We start with a nanobody of 116 residues, modelled with all three of its CDR loops against a largely helical surface of a tail assembly chaperone from the Rhizobium/Agrobacterium group. Every structure and binding outcome here is a computer prediction, and nothing has been measured at the bench.

Here is the target: MAFKLSSELTFKWPVKVLEPDQGTPGKLIEREFTAHFAIINPAEAKEVDNQRVALFEQIKPDMSTKDLADVQALIDAHDFSSISQVLRGWHGIVDDDDKPIPFNSETLKMVYAHDRVKNALRRAYKEAISEDKARLGNSK

And here is the starting binder: QLQLVESGGGLVQAGGSMRLSCAASGSLLYYYVGWHRQAPGKQRELVAAIYLDVTKYDDSVKGRFTISRDNTKNTVYLQMNSLKVEDTAVYYCARGRLFRGEPDYWGQGTQVTVSS

The predicted pose of the binder on its target:
Amino acid sequence: MAFKLSSELTFKWPVKVLEPDQGTPGKLIEREFTAHFAIINPAEAKEVDNQRVALFEQIKPDMSTKDLADVQALIDAHDFSSISQVLRGWHGIVDDDDKPIPFNSETLKMVYAHDRVKNALRRAYKEAISEDKARLGNSK
Amino acid sequence: QLQLVESGGGLVQAGGSMRLSCAASGSLLYYYVGWHRQAPGKQRELVAAIYLDVTKYDDSVKGRFTISRDNTKNTVYLQMNSLKVEDTAVYYCARGRLFRGEPDYWGQGTQVTVSS
């Protein structure tokens, strides 16, 4: 097969979410879905991380509740923007009726609003940009 | 080297409106962009700032000024409504990584004069 020069390559990455077990009080279960990420330029990813650090450096110990909420809104916007730029799809997210939720800009906002999913996506994104993981840019 | 070019300033009567533009020669994504103003004899002060879709305003301009951006044009706007004589100043566009830190690039400034 000939080498295809492409402007964008994607790869699949597991996203692991811890959720309360609805049938067993106090127990957590791990659920997983698959994210489809675009190939991540490590230098660009580092620049995004550097800006995130700068946002956190604005948090001070004696900050007002309002000022803290303002900085957290900036961090939330940053995190959503950075995941939105690299996420191309998913498989294995279902609604309350166990129906697959399709990937689009509207459903991404809806799914990302869930803190456990937000945190799992951010962890998966950081894992995917590590040099040990990021070299697996296609399905193996 | 990023260049920031302001435009849209001039003379306007009190109660009027004006829109300032800040065009960047490169991407403003993942940077704060702020409008600052300096009245004669006064310290330069931050008026409004935007990061992605999050905005913040000085109390003196809340409800009257709106900052917005168009990422496809690398441009940030300041819509100024209900202008007061006290709004007279040189307005500067600036980019930086910190909301309250020192910006790394400044525009040349554009004069806004509000007459009574």

Numbering runs sequentially along each chain, with no antibody scheme. In CDR1, binder Y30 lies against target V48, H78, S81 and Q85, while binder Y32 hydrogen-bonds to target Q58. In CDR2, binder Y51 rests on target Q51, L55, L74 and H78 and hydrogen-bonds to that histidine. Its neighbours L52 and V54 add packing, and K56 forms a salt bridge with target D70. In CDR3, binder R97 reaches target E47 and Q51, and binder L98 touches target A54. Framework residue K62 sits near a like charge, target K66. Each trial mutates the best design so far, which we call the parent.

The first trial is Y30W. Once the binder acquires it, the complex is predicted to be more stable. The tyrosine's hydrogen bonds to target S81, Q85 and the S82 backbone go, but tryptophan packs against V48, H78, S81 and S82 and hydrogen-bonds to E44. The broader ring probably covers this patch well enough to repay the lost bonds. This variant becomes the parent.

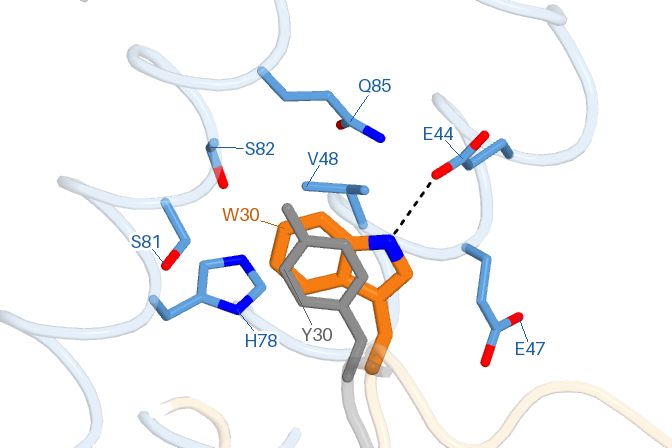
Y30W beside target E44, V48, H78, S81 and S82, with the old side chain gray, the new one orange and target residues blue. In every panel, a dashed line is a polar contact in that particular model; some don't hold up in repeat predictions, and the text doesn't count them.

Following L52P/F99Y, predicted binding is greatly reduced. In the parent, L52 lies on target A77, H78 and S81, while F99 contacts target Q58 and L74, with a backbone hydrogen bond to Q58. The variant cannot be placed reliably, so we have no new contacts to read and cannot divide the blame. The parent stays.

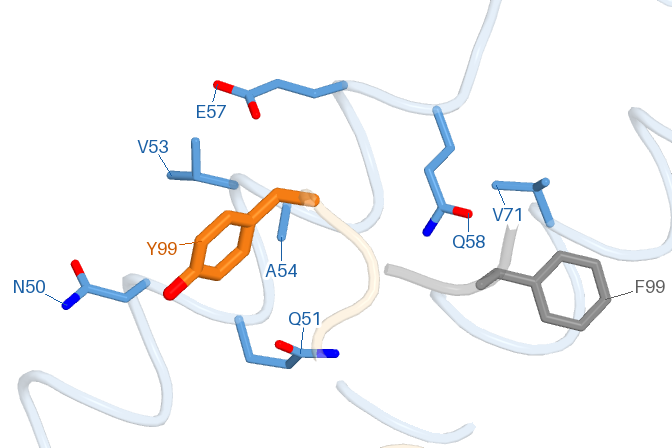
F99Y, with the variant laid onto the parent's pose, near target A54, E57, Q58 and V71.

Predicted affinity after W30Y/Y51F/L52P: far lower. No convincing complex emerges. These mutations undo the tryptophan, remove the hydroxyl that can bond to target H78, and constrain the CDR2 backbone. Any of them could contribute, and we keep none.

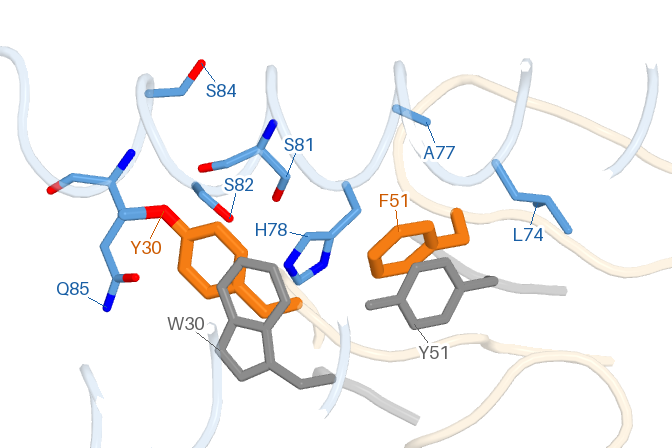
W30Y and Y51F near target L74, H78, S81 and Q85.

Taken on its own, K56R appears about neutral for predicted binding. Arginine preserves the salt bridge with target D70 and adds some packing against it. Either positive side chain seems to serve, and the parent keeps its lysine.

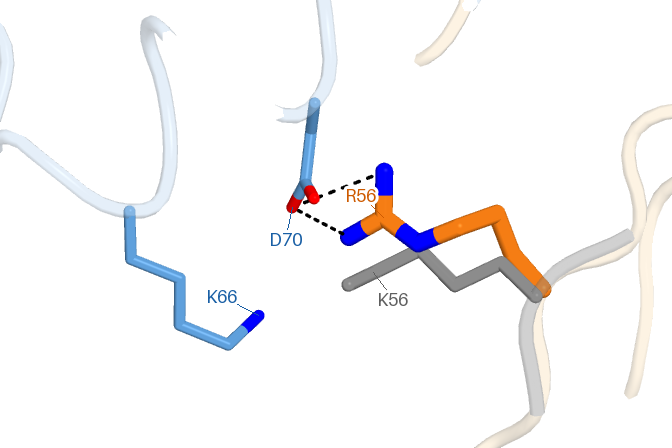
K56R beside target K66 and D70.

If the binder acquires Y51W/L98K, the complex is expected to be much less stable. One mutation enlarges the ring at target L55, L74 and H78, and the other puts a charge where leucine meets target A54. Crowding and an ill-placed charge are both plausible, but there is no dependable structure to check. We set the pair aside.

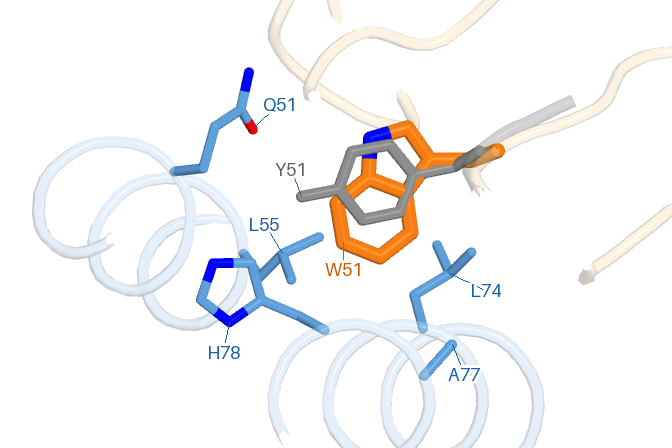
Y51W among target Q51, L55, L74, A77 and H78.

Following R97Q, modelled binding is reduced. In this parent, R97 makes a backbone hydrogen bond with target Q51, whereas glutamine only grazes that residue. Binder F99 gains packing on target L55, apparently too little to compensate. The arginine may help position the loop, and we retain it.

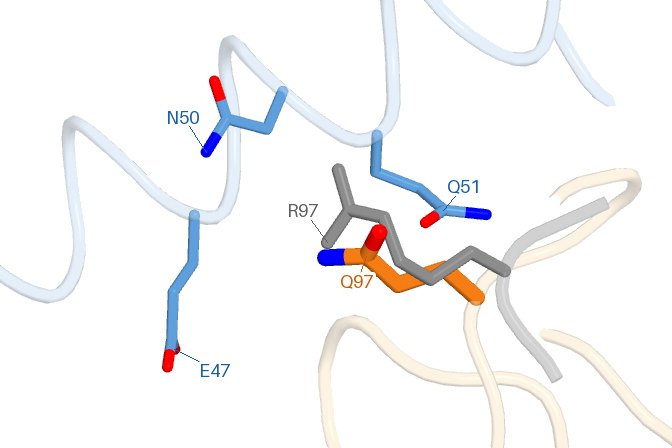
R97Q near target E47, N50 and Q51.

Expected affinity after F99K: lower. Lysine finds a salt bridge with target E57, but gives up the packing on Q58 and L74 and the backbone bond to Q58. Elsewhere, target Q51 gains a backbone hydrogen bond with binder W30 and loses its packing with binder Y51. An ion pair seems a poor exchange for the ring's nonpolar contact, so the parent stands.

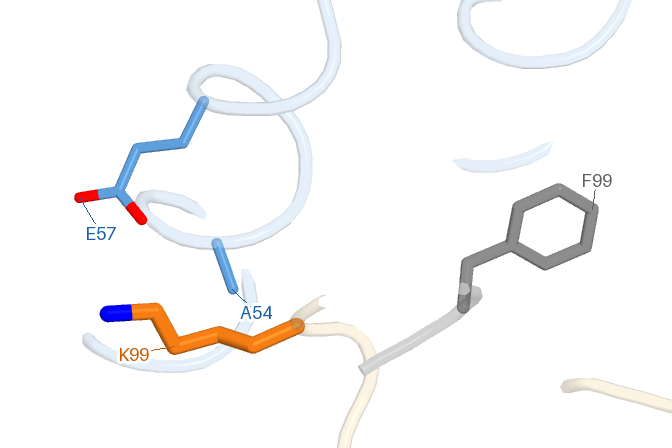
F99K, with the old binder laid onto the new pose, near target A54 and E57.

Taken together, Y51H/L52A/R97Y appear to disfavor predicted binding strongly. Two side chains around target H78 shrink, and the residue that bonds to target Q51 is replaced. Lost packing is a reasonable guess, although the variant's position is too uncertain to confirm it. Nothing carries forward.

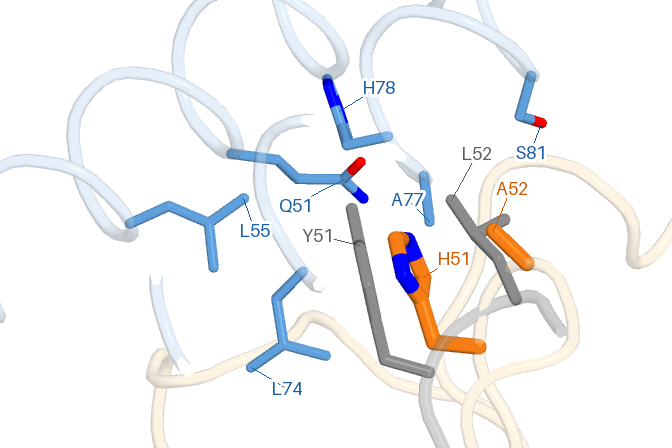
Y51H and L52A near target L55, L74, A77, H78 and S81.

With L29T/L52M/F99Q, the complex is predicted to be far less stable. Binder L29 only brushes target E44 and Q85, so suspicion falls more naturally on L52 and F99, which both pack against the target. Without a settled pose that remains an inference, and we return to the parent.

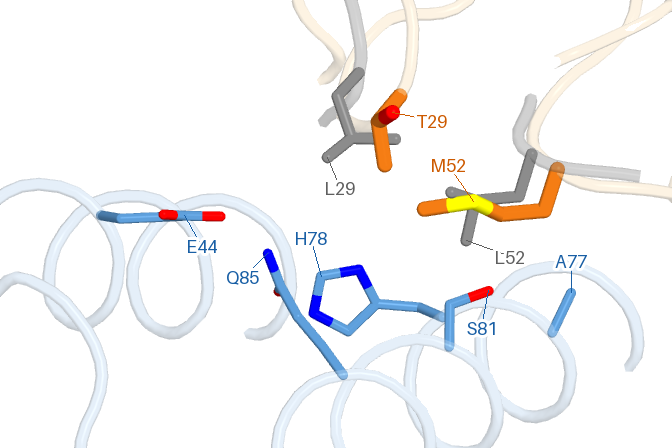
L52M and L29T near target E44, A77, H78, S81 and Q85.

Following W30P, computed binding falls sharply. The binder no longer docks convincingly, and here a single mutation is responsible. Proline cannot span target V48, H78, S81 and S82 as tryptophan does, has no donor for E44, and may also bend CDR1. We keep W30.

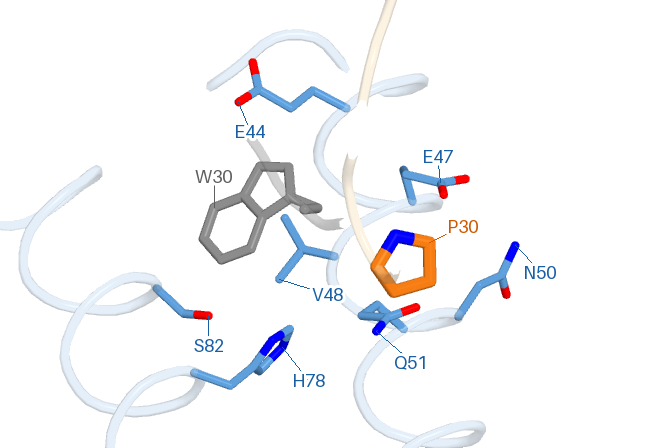
W30P, with the variant laid onto the parent's pose, near target E44, V48, H78 and S82.

Modelled affinity after W30F/L52P/F99L: reduced. Binder F30 still covers the tryptophan's patch and reaches target Q85, but lacks the bond to E44. Binder L99 holds no steady contact. Notice that P52 touches the same target residues as leucine, so proline there does not always dislodge the binder. The losses at 30 and 99 may explain the result, and the parent is unchanged.

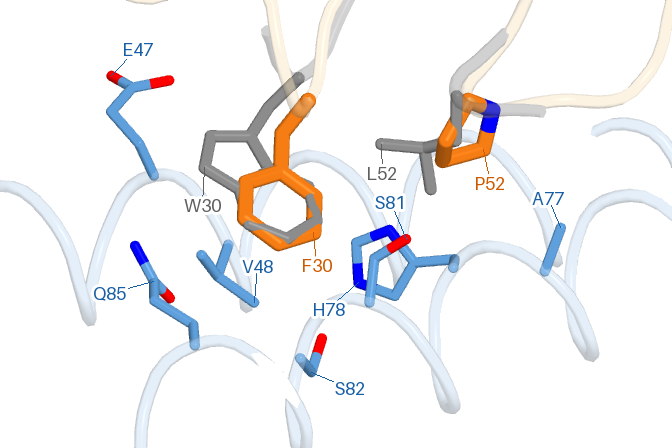
W30F and L52P beside target V48, A77, H78, S81, S82 and Q85.

As a pair, L29N/Y32F appear to favor binding in the prediction. Binder position 29 goes from a glancing contact to no steady one. Y32 has no steady contact in this parent, but phenylalanine settles against target L55 and L74. Binder K56 and L98 also gain packing, on target D70 and Q58 respectively. Dropping the hydroxyl plausibly suits the two leucines, though neither mutation is tested alone. Both enter the new parent.

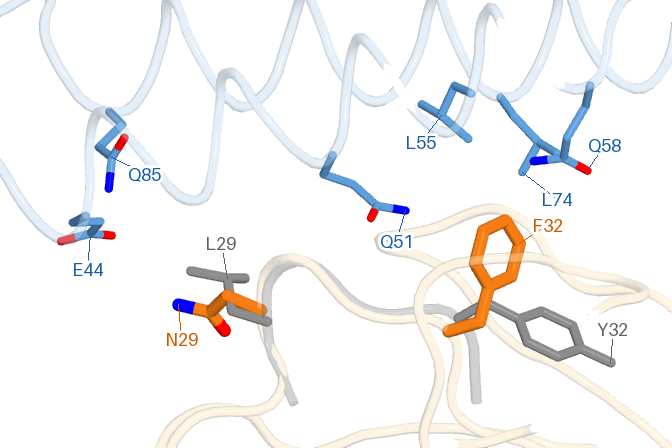
Y32F and L29N near target E44, L55, Q58, L74 and Q85.

Should the binder acquire Y51W/V54L, we expect a much less stable complex. Both original residues lean on target L74, and both replacements are larger. They may crowd that helix, but no trustworthy arrangement is found to show it. Neither is kept.

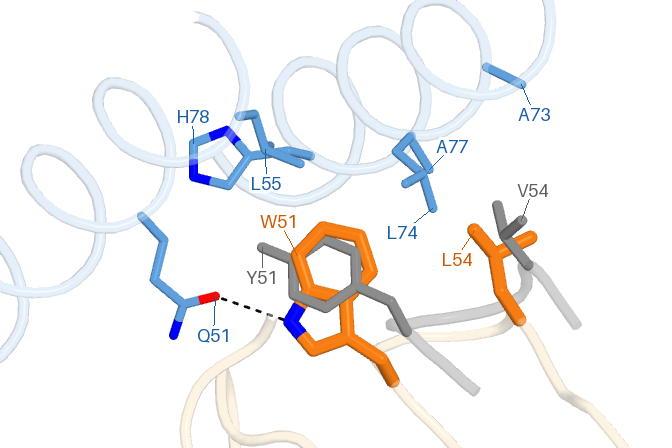
Y51W and V54L near target L55, A73, L74, A77 and H78.

Following F32M/K56R/R100G, predicted binding is enhanced. Binder M32 keeps target L74 but lets go of L55, R56 holds target D70 as lysine does, and position 100 has no steady contact before or after. Those local changes hardly explain the gain.

The wider interface shifts, however. Binder Y31 now packs against target Q51, and binder R97 gains a salt bridge with target E57 and packing on Q58. Meanwhile binder Y51 and R97 release target Q51, and binder L98 leaves target A54. Perhaps glycine lets CDR3 resettle, but the credit belongs to the three mutations together, and this becomes the parent.

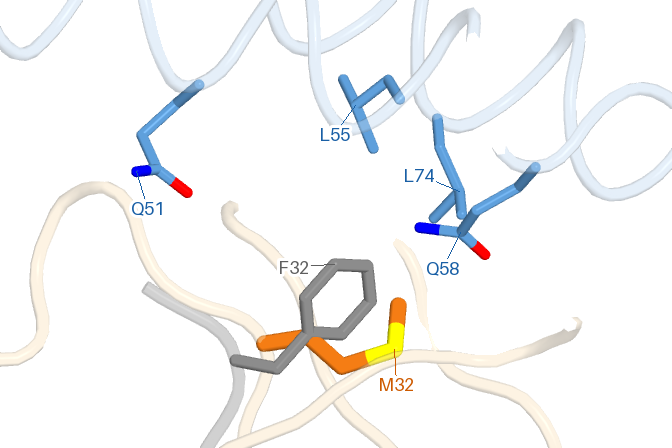
F32M among target Q51, L55, Q58 and L74.

Computed affinity after Y51F/L98V: much reduced. Phenylalanine cannot make the tyrosine's hydrogen bond to target H78. Binder L98 by now packs against target L74 and has a backbone bond to Q58, which the shorter, beta-branched valine might disturb. With no reliable complex, either explanation is open, and the parent stays.

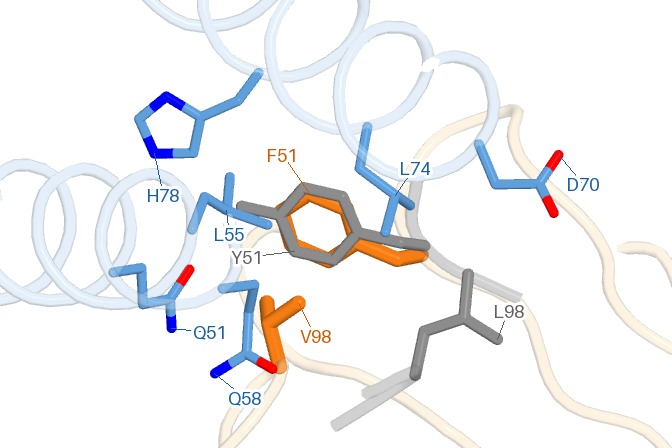
Y51F and L98V near target L55, Q58, L74 and H78.

On its own, Y51W appears to disfavor modelled binding heavily. The variant finds no secure placement, so this mutation needs no partner to do damage. Tyrosine fits against target L55, L74 and H78 while bonding to the histidine, and tryptophan, bulkier and with its donor elsewhere, probably cannot do both. We keep Y51.

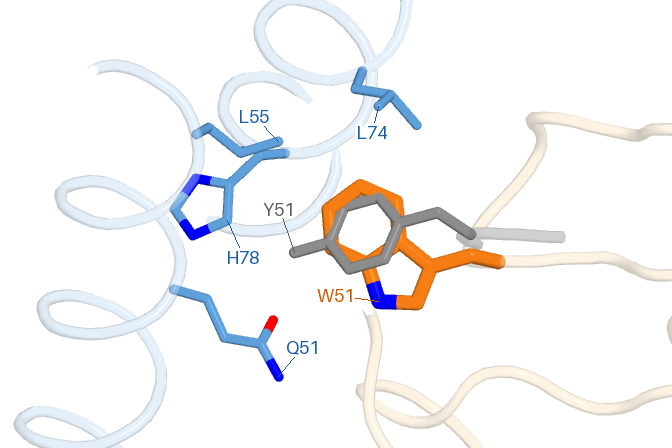
Y51W beside target Q51, L55, L74 and H78.

Given W30N/L98V, the complex is predicted to be far less stable. A small polar residue replaces the ring on target V48, H78, S81 and S82, and the side chain reaching target L74 shortens. Both changes could cost packing, though the binder's position is too doubtful to tell. The parent remains.

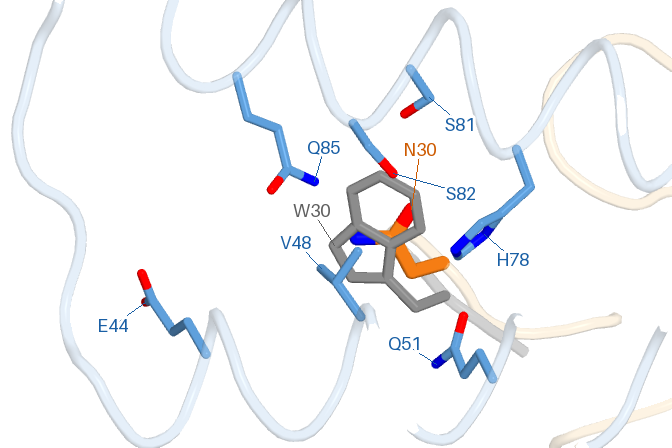
W30N near target V48, H78, S81 and S82.

The best design overall therefore carries L29N/Y30W/Y32M/K56R/R100G, and it is predicted to bind far better than the start.

Here is its sequence: QLQLVESGGGLVQAGGSMRLSCAASGSLNWYMVGWHRQAPGKQRELVAAIYLDVTRYDDSVKGRFTISRDNTKNTVYLQMNSLKVEDTAVYYCARGRLFGGEPDYWGQGTQVTVSS

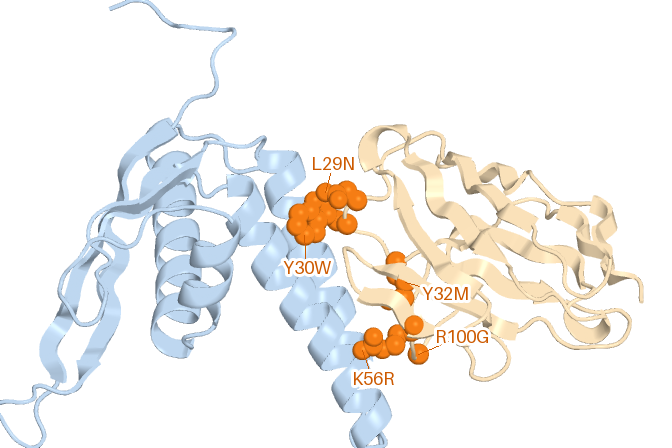
The whole final complex, with the target pale blue, the binder pale orange and side chains that differ from the start as orange spheres.

So what does this target want? The predictions favor a broad aromatic ring at binder position 30, with tryptophan the best tried, over target V48, H78, S81 and S82. They favor tyrosine at binder position 51, both packing and hydrogen-bonding at target H78, with binder L52 alongside. Target L74 gathers nonpolar side chains, here binder M32, V54 and L98. Phenylalanine is favored at binder position 99, where it ends up against target M63, D67, D70 and V71.

Polar contacts complete the modelled interface. Target D70 takes lysine or arginine at binder position 56, target E57 pairs with binder R97, target E47 bonds to binder Y31, and target Q58 makes backbone hydrogen bonds with binder L98 and F99.

As for what to avoid in the binder, the predictions count against proline at 30, tryptophan at 51, glutamine at 97 and lysine at 99, each on its own. Replacements of L52, V54 or L98, and the other replacements of Y51, fare poorly too, but only in combinations, so that warning is less certain.